# Design review: an antibody Fv against a Curtobacterium GNAT family N-acetyltransferase

Target sequence: MDTPAASGTTKRRVGLRLVRPLLTWGARPTVTIDGVGHPAQWGTGTWAVADDGDTVVGVFLFNRLWRSGAAAARVGDADELEYRVGSLPFLPGRLVVPHR

Starting Fv: VH: QVQLVQSGAEVKKPGASVKVSCKGSGYTSSSLFTHWVRQAPGQRLEWIGEINTLQGDTKYNQKFKGRVTLTVDISASTAYMELSSLRSEDTAVYYCARSSEEGSPILIAIWGQGTLVTVSS VL: DVVMTQSPLSLPVTPGEPASISCRSSQSVLHSYGITFLNWYLQKPGQSPQLLIYGVSNRLSGVPDRFSGSGSGTDFTLKISRVEAEDVGVYYCMQILHLPPTFGQGTKVEIK

Structure prediction before any mutation:
Amino acid sequence: MDTPAASGTTKRRVGLRLVRPLLTWGARPTVTIDGVGHPAQWGTGTWAVADDGDTVVGVFLFNRLWRSGAAAARVGDADELEYRVGSLPFLPGRLVVPHR
Amino acid sequence: QVQLVQSGAEVKKPGASVKVSCKGSGYTSSSLFTHWVRQAPGQRLEWIGEINTLQGDTKYNQKFKGRVTLTVDISASTAYMELSSLRSEDTAVYYCARSSEEGSPILIAIWGQGTLVTVSS
Amino acid sequence: DVVMTQSPLSLPVTPGEPASISCRSSQSVLHSYGITFLNWYLQKPGQSPQLLIYGVSNRLSGVPDRFSGSGSGTDFTLKISRVEAEDVGVYYCMQILHLPPTFGQGTKVEIK
């Protein structure tokens, strides 16, 4: 339970927009922070990440039958990320820094 | 290396309940479902149920008619199976197992070491 | 429940010789999306089951290539091209498409 003294992990918030495809096939999005999965909903949310740019943010979808739409990126200095995926279950997703 | 570590053997009387724990390394994209399977002495493997470890949805084998409850403590990386109204025919080794990144999310892939539950008068 | 029937139930083999195990399901285990939910497990003496083959023919990473699976519909086969001493144990086929998921009776492979 003890953590190292003075081990301060500075956290910041990153916006993540999960763009819902036309068809989802009952698959629901999951956001990963350094590989640890968290249930998520379509739309925009914010996620706490370490403020050192090394955090890997990922998204994938799953139902009982398959996983789909996987994408991951190191957060770097981005303030926002956008996830898009097509409706076909075998294609990967895309996780990018959005253009203005 | 992923390992699932289950709680120790238990001896119970008929009518009692047992709760078996199953601790792993955390819930990731490779561990979406946790399954419980048992094996009575000399018998084939029998699926008890599954739990979606991120969202809590459960499915149960109807044979157990509401005697089984599956839960997960995500912060402790631990799944639990509770079986109530125990009968002598519930004597078996109980396994937990997780899905893996290969194959379907419901693939029963990575197994715990098993927990012997003995139900006797 | 979908009944999984294995043959043979006991299979003594000489090391280095091939082995073949059949599994028949009482219903199709092919999902309409083209996924076949037929898996093979090995339970070595005193151990938990371990997954060998998923989806009829896909070897799990780390499983030796002497193991292969085939089949379609309701008839499936696991083959071991050259049996080694470490391959002894009970082999189970299993379907997970229909609830409840069900296992075969097991085929005990042993060295004669």

The site on this N-acetyltransferase combines strand residues (Arg28, Thr30, Gly37, Pro39, Phe60 and Phe62) with a loop running through Asn63, Arg64, Leu65, Trp66 and Arg67. Other loops contribute Trp25, Pro89 and Phe90. At the start, CDR-H1 and CDR-H2 cover the strands, while CDR-H3 and CDR-L1 meet the Arg64–Arg67 stretch.

Binder residues carry H: or L: for the heavy or light chain and are numbered sequentially along each; target residues have no prefix. Each round edits the parent sequence, meaning the best design so far. All structures, and every gain, loss or tie in binding, are computed estimates rather than measurements.

## CDR-H1 and CDR-H3 around Arg67

Round 1. With H:Y27Q/H:E101Y applied, binding is predicted to be greatly reduced. In the parent sequence, H:Tyr27 forms a main-chain hydrogen bond with Gly37, and H:Glu101 grazes Arg67. The variant cannot be placed reliably on the target, so its contacts are unknown. Removing a negative charge near Arg67 may hurt, but the two edits cannot be separated.

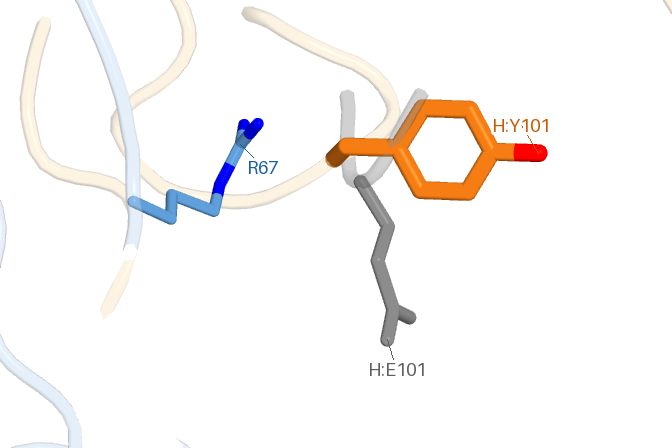
H:E101Y near Arg67, overlaid on the parent pose, with the old side chain gray, the new one orange and the target blue. The close-ups each come from a single predicted structure, whose polar contacts are dashed; the text follows the consensus of the predictions, so the two can differ.

Round 2. Next to the parent sequence, the H:S104G variant is predicted to bind better. H:Ser104 hydrogen-bonds to the backbone of Arg64 and Leu65, whereas glycine pairs its own backbone with that of Arg67. H:Ile106 also gains a main-chain hydrogen bond with Leu65. In exchange, H:Ser100 loses its bond to Arg67, and the H:Glu50 salt bridge with Arg64 becomes a packing contact. Glycine's flexibility plausibly lets the two loops lie backbone to backbone. The edit is carried forward.

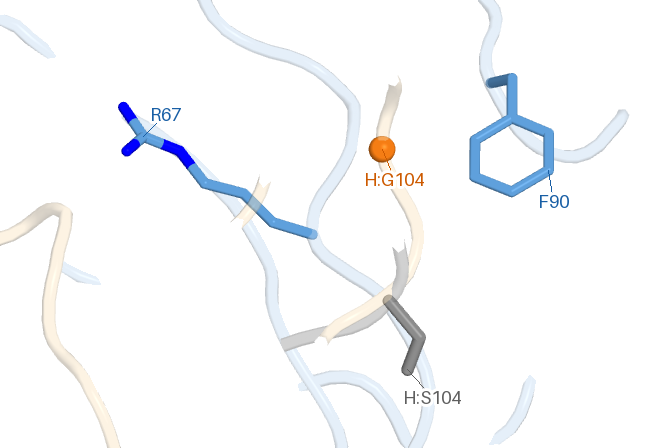
H:S104G with Arg67 and Phe90, the old binder overlaid on the new pose.

Round 3. If H:G104D is tested, it is expected to come out far behind the parent sequence. Glycine's backbone bond with Arg67 gives way to a complex too uncertain to interpret. Aspartate might seem suited to a loop bearing arginines, but its more restricted backbone or the cost of burying its charge may outweigh any attraction.

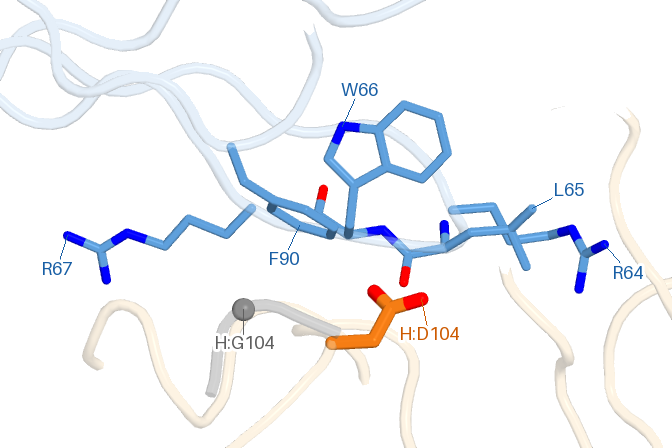
H:G104D overlaid on the parent pose, among Arg64, Leu65, Trp66, Arg67 and Phe90.

Round 4. After H:S29W/H:G104L, the binder is predicted to hold the target far more loosely than the parent sequence does. Beforehand, H:Ser29 rests against Phe60 and H:Gly104 bonds to Arg67; afterwards, no dependable binding mode emerges. Both edits put bulk where a small residue meets the target, and either could be responsible.

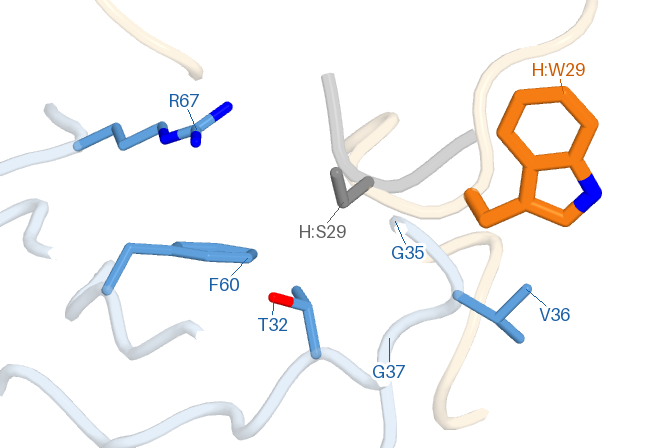
H:S29W overlaid on the parent pose, near Gly37, Phe60 and Arg67.

## The strand face and the Arg64–Arg67 loop

Round 5. Introduced into the binder, H:L54F/L:L99F gives a predicted affinity that is severely compromised. H:Leu54 touches Thr30 and Gly37, but phenylalanine keeps only Gly37. L:Leu99 lies against Arg64, which its replacement only brushes. Both sites remain hydrophobic, suggesting that a flat ring fits less well than branched leucine in at least one of them.

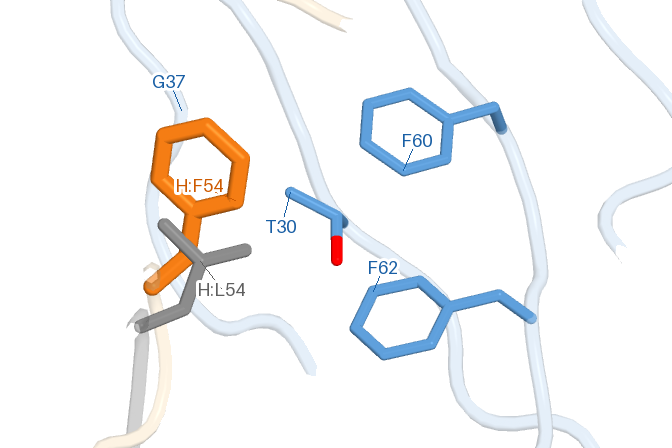
H:L54F with Thr30, Gly37, Phe60 and Phe62.

Round 6. With L:H31L/L:F37L applied, binding is expected to fall sharply. In the parent sequence, L:His31 lies against Trp25 and Trp66, and L:Phe37 against Leu65 and Trp66. The variant yields no trustworthy complex. Leucine may be a poor substitute for a ring beside these tryptophans, though this round cannot show at which position.

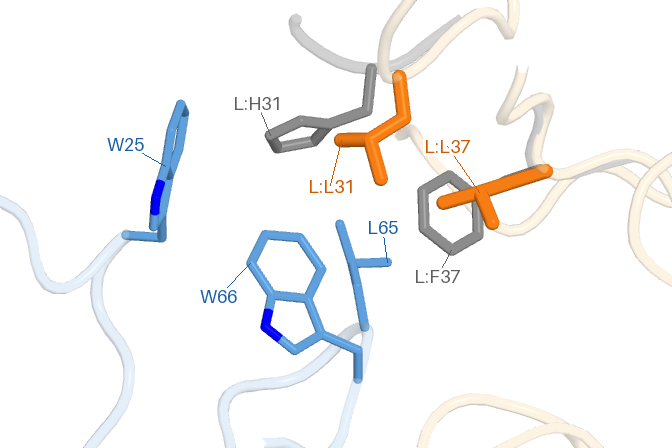
L:H31L/L:F37L overlaid on the parent pose, with Trp25, Leu65 and Trp66.

Round 7. Compared with the parent sequence, the H:F33H/H:N52V variant is modelled to bind far worse. H:Phe33 spans Phe62 and Arg64, and H:Asn52 also meets Phe62; the placement of their replacements is unresolved. Histidine offers a smaller, more polar ring, while valine replaces an amide with a branched hydrocarbon. Either might disturb the fit around Phe62.

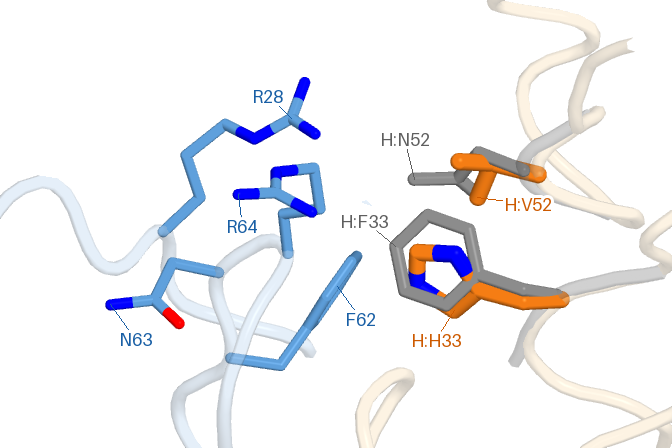
H:F33H/H:N52V overlaid on the parent pose, with Arg28, Phe62, Asn63 and Arg64.

Round 8. If H:G104Y is tested, it is expected to finish behind the parent sequence. Tyrosine only skims Leu65 and Arg67, losing glycine's backbone bond, and H:Ile106 loses its bond to Leu65 and its packing against Leu65 and Trp66. Some starting contacts return: the H:Glu50 salt bridge with Arg64, and the bonds from H:Ser100 and H:Gly103 to Arg67. This suggests that the favored loop arrangement depends on glycine. Size alone is no explanation, since tyrosine costs less than aspartate.

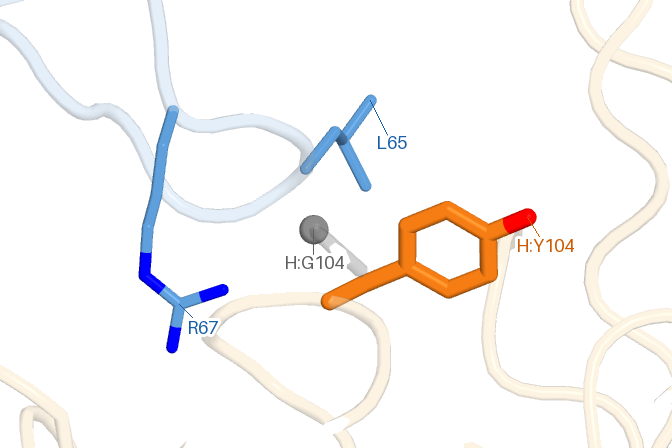
H:G104Y with Leu65 and Arg67, the old binder overlaid on the new pose.

## The aromatic patch at Trp25, Trp66 and Phe90

Round 9. After H:P105F/L:I35F, the binder is predicted to grip the target more tightly than the parent sequence does. Both positions contact Phe90 before and after, and L:Phe35 now reaches Pro89 too. Elsewhere, H:Ile106 gains contact with Phe62 and H:Gln55 with Arg28. Aromatic rings pack well against proline and other rings, so fuller coverage of this nonpolar patch is a likely reason. Both edits are carried forward, with their separate contributions unknown.

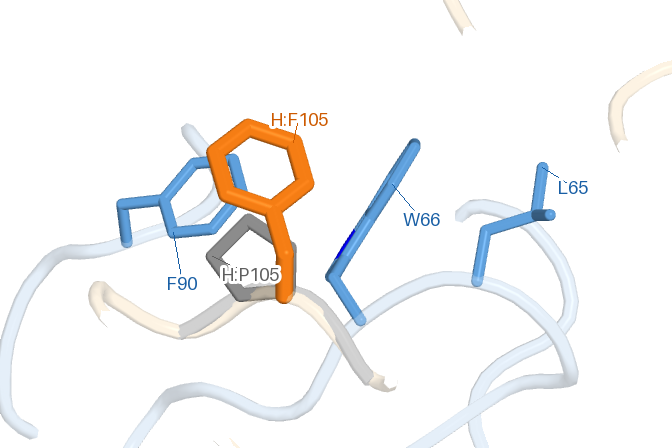
H:P105F with Leu65, Trp66 and Phe90.

Round 10. Introduced into the binder, L:F37V leaves the computed affinity about the same. Valine gives up phenylalanine's contacts with Leu65 and Trp66 and makes no lasting ones of its own, and the H:Asp57 salt bridge with Arg28 also disappears. L:Phe35 picks up Trp66, which may compensate. The ring at L:37 appears dispensable in this background, but the edit is not kept.

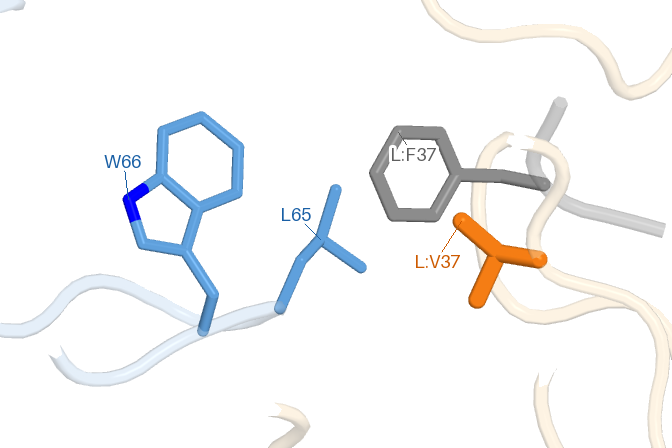
L:F37V with Leu65 and Trp66.

Round 11. With H:E50F/H:F105Y applied, predicted binding is much weaker. The parent sequence sets H:Glu50 against Arg64 and H:Phe105 against Phe90, while the variant has no reliable docked arrangement. One edit removes an acid beside an arginine, and the other adds a hydroxyl at a nonpolar contact. Either could account for the loss.

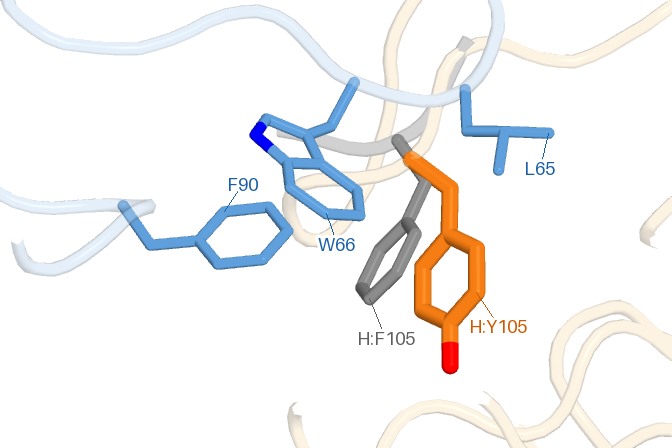
H:F105Y overlaid on the parent pose, with Leu65, Trp66 and Phe90.

Round 12. Next to the parent sequence, the H:N52E/L:Y33N variant is computed to bind better. H:Glu52 retains asparagine's contact with Phe62. L:Asn33 keeps tyrosine's contacts with Trp25 and Pro89 and adds Trp66. Meanwhile, H:Leu54 trades Phe62 for Pro39, and H:Gln55 stops packing against Arg28. The smaller amide may settle more easily among the tryptophans, and glutamate may suit the arginine-rich site, although no new salt bridge appears. The edits are carried forward together, and neither can be credited alone.

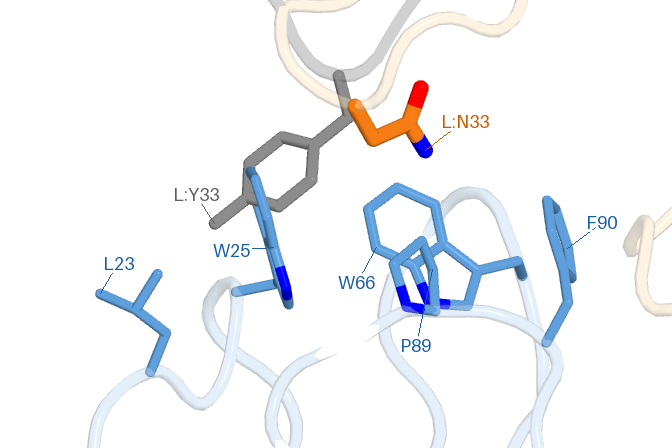
L:Y33N with Leu23, Trp25, Trp66, Pro89 and Phe90.

## Around Phe62, Arg64 and Leu65

Round 13. If H:F33H/H:G103Y is tested, it is expected to trail the parent sequence by a wide margin. H:Phe33 covers Phe62, Asn63 and Arg64, and H:Gly103 lightly touches Phe90; the variant's contacts cannot be assigned. H:F33H now features in two large predicted losses, which casts suspicion on it. It has a partner edit both times, however, and tyrosine could itself distort CDR-H3.

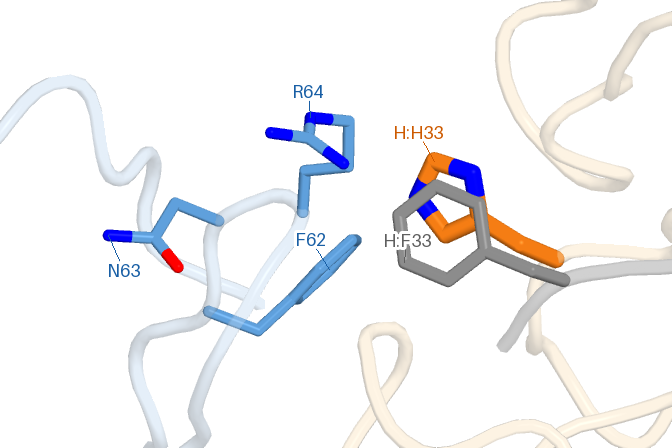
H:F33H overlaid on the parent pose, with Phe62, Asn63 and Arg64.

Round 14. After L:H98W, the modelled hold on the target is far looser than that of the parent sequence. Histidine and tryptophan both make only marginal contact with Arg64, and on the other chain H:Ser29 loses Phe60. The larger ring might shift how the Fv sits, but the contacts do not explain so large a drop.

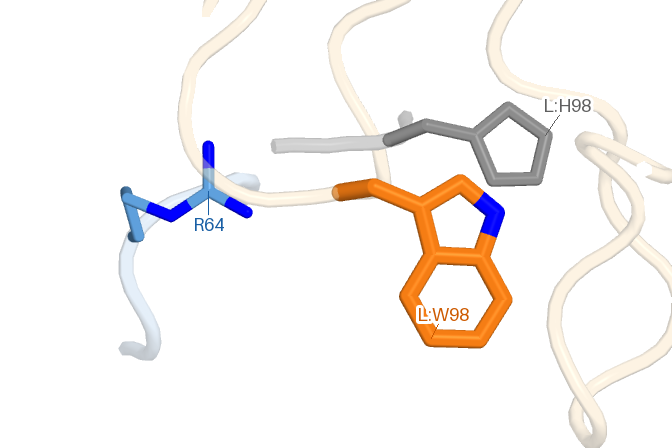
L:H98W beside Arg64.

Round 15. Introduced together, L:F37M/L:P101N give a predicted affinity that is roughly conserved. Methionine keeps Leu65 but loses phenylalanine's contact with Trp66. L:101 stays at the fringe of Arg64, while H:Lys59 loses contact with that arginine. As with valine, L:37 seems to tolerate a nonaromatic hydrophobic residue. The parent sequence is unchanged.

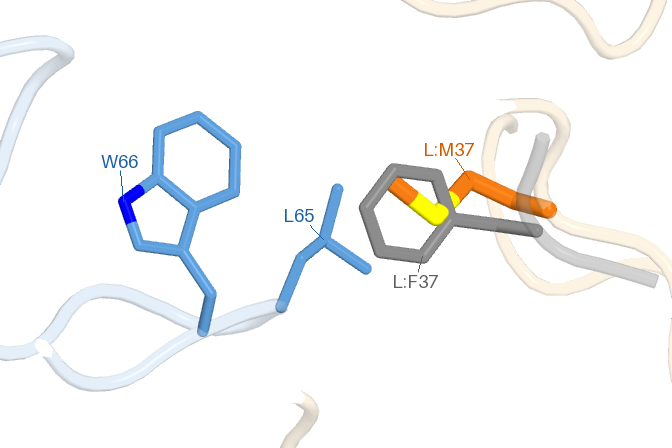
L:F37M with Leu65 and Trp66.

Round 16. With H:L32F applied, binding is expected to stay about level. Phenylalanine preserves leucine's contacts with Phe60 and Phe62 and also reaches Arg67. There appears to be room for either hydrophobic side chain, but the added contact brings no clear benefit, and the edit is not kept.

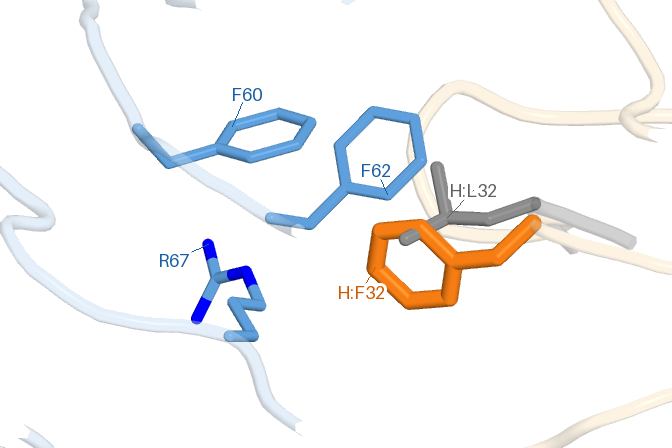
H:L32F with Phe60, Phe62 and Arg67.

Round 17. Beside the parent sequence, the L:I96L/L:L97T variant is predicted to bind about equally well. Both positions retain their backbone hydrogen bonds to Arg64. L:96 loses contact with Leu65, while L:Phe35 gains contact with Pro89. Bonds made through the backbone can survive a change of side chain, which probably explains the tolerance. Neither edit is carried forward.

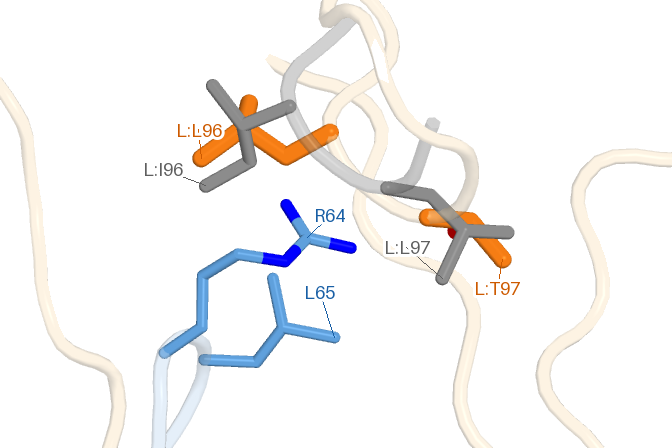
L:I96L/L:L97T with Arg64 and Leu65.

## The whole interface

The best design is that of round 12, carrying H:N52E/H:S104G/H:P105F/L:Y33N/L:I35F. It is predicted to bind far better than the starting Fv, and its interface is modelled with confidence.

Final Fv: VH: QVQLVQSGAEVKKPGASVKVSCKGSGYTSSSLFTHWVRQAPGQRLEWIGEIETLQGDTKYNQKFKGRVTLTVDISASTAYMELSSLRSEDTAVYYCARSSEEGGFILIAIWGQGTLVTVSS VL: DVVMTQSPLSLPVTPGEPASISCRSSQSVLHSNGFTFLNWYLQKPGQSPQLLIYGVSNRLSGVPDRFSGSGSGTDFTLKISRVEAEDVGVYYCMQILHLPPTFGQGTKVEIK

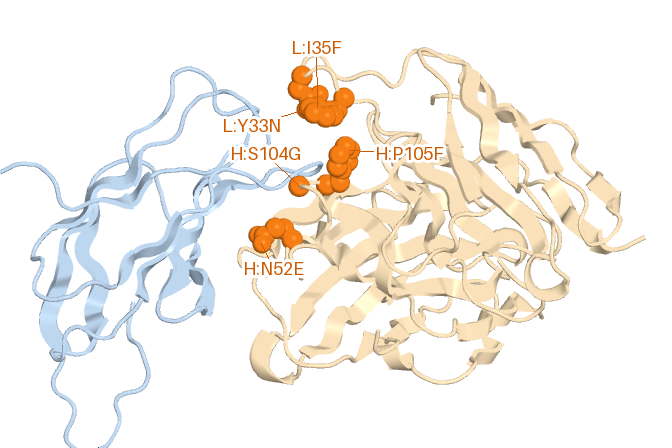
The whole final complex, with the target pale blue, the binder pale orange and side chains that differ from the start as orange spheres.

The predictions favor a CDR-H3 that pairs with the target's backbone: glycine at H:104 bonds to Arg67, and H:Ile106 bonds to Leu65 while its side chain lies among Phe62, Leu65 and Trp66. They also favor phenylalanines at H:105 and L:35 against Phe90, and the combination of H:Glu52 at Phe62 with a small amide at L:33 near Trp25 and Trp66. Each of these combinations is supported only as a pair.

On less direct evidence from paired losses, the predictions favor keeping aromatic H:Phe33 over Phe62 and Arg64, acidic H:Glu50 beside Arg64, small H:Ser29 at Phe60, the L:His31 ring at the tryptophans, and leucines at H:54 and L:99. There is more latitude at H:32, L:37, L:96 and L:97, where modest changes can leave predicted binding level.

The clearest things to avoid are a side chain at H:104 and tryptophan at L:98. Aromatic bulk is no general remedy on this target: it accompanies a predicted gain only at H:105 and L:35, and ties or losses wherever else it is added.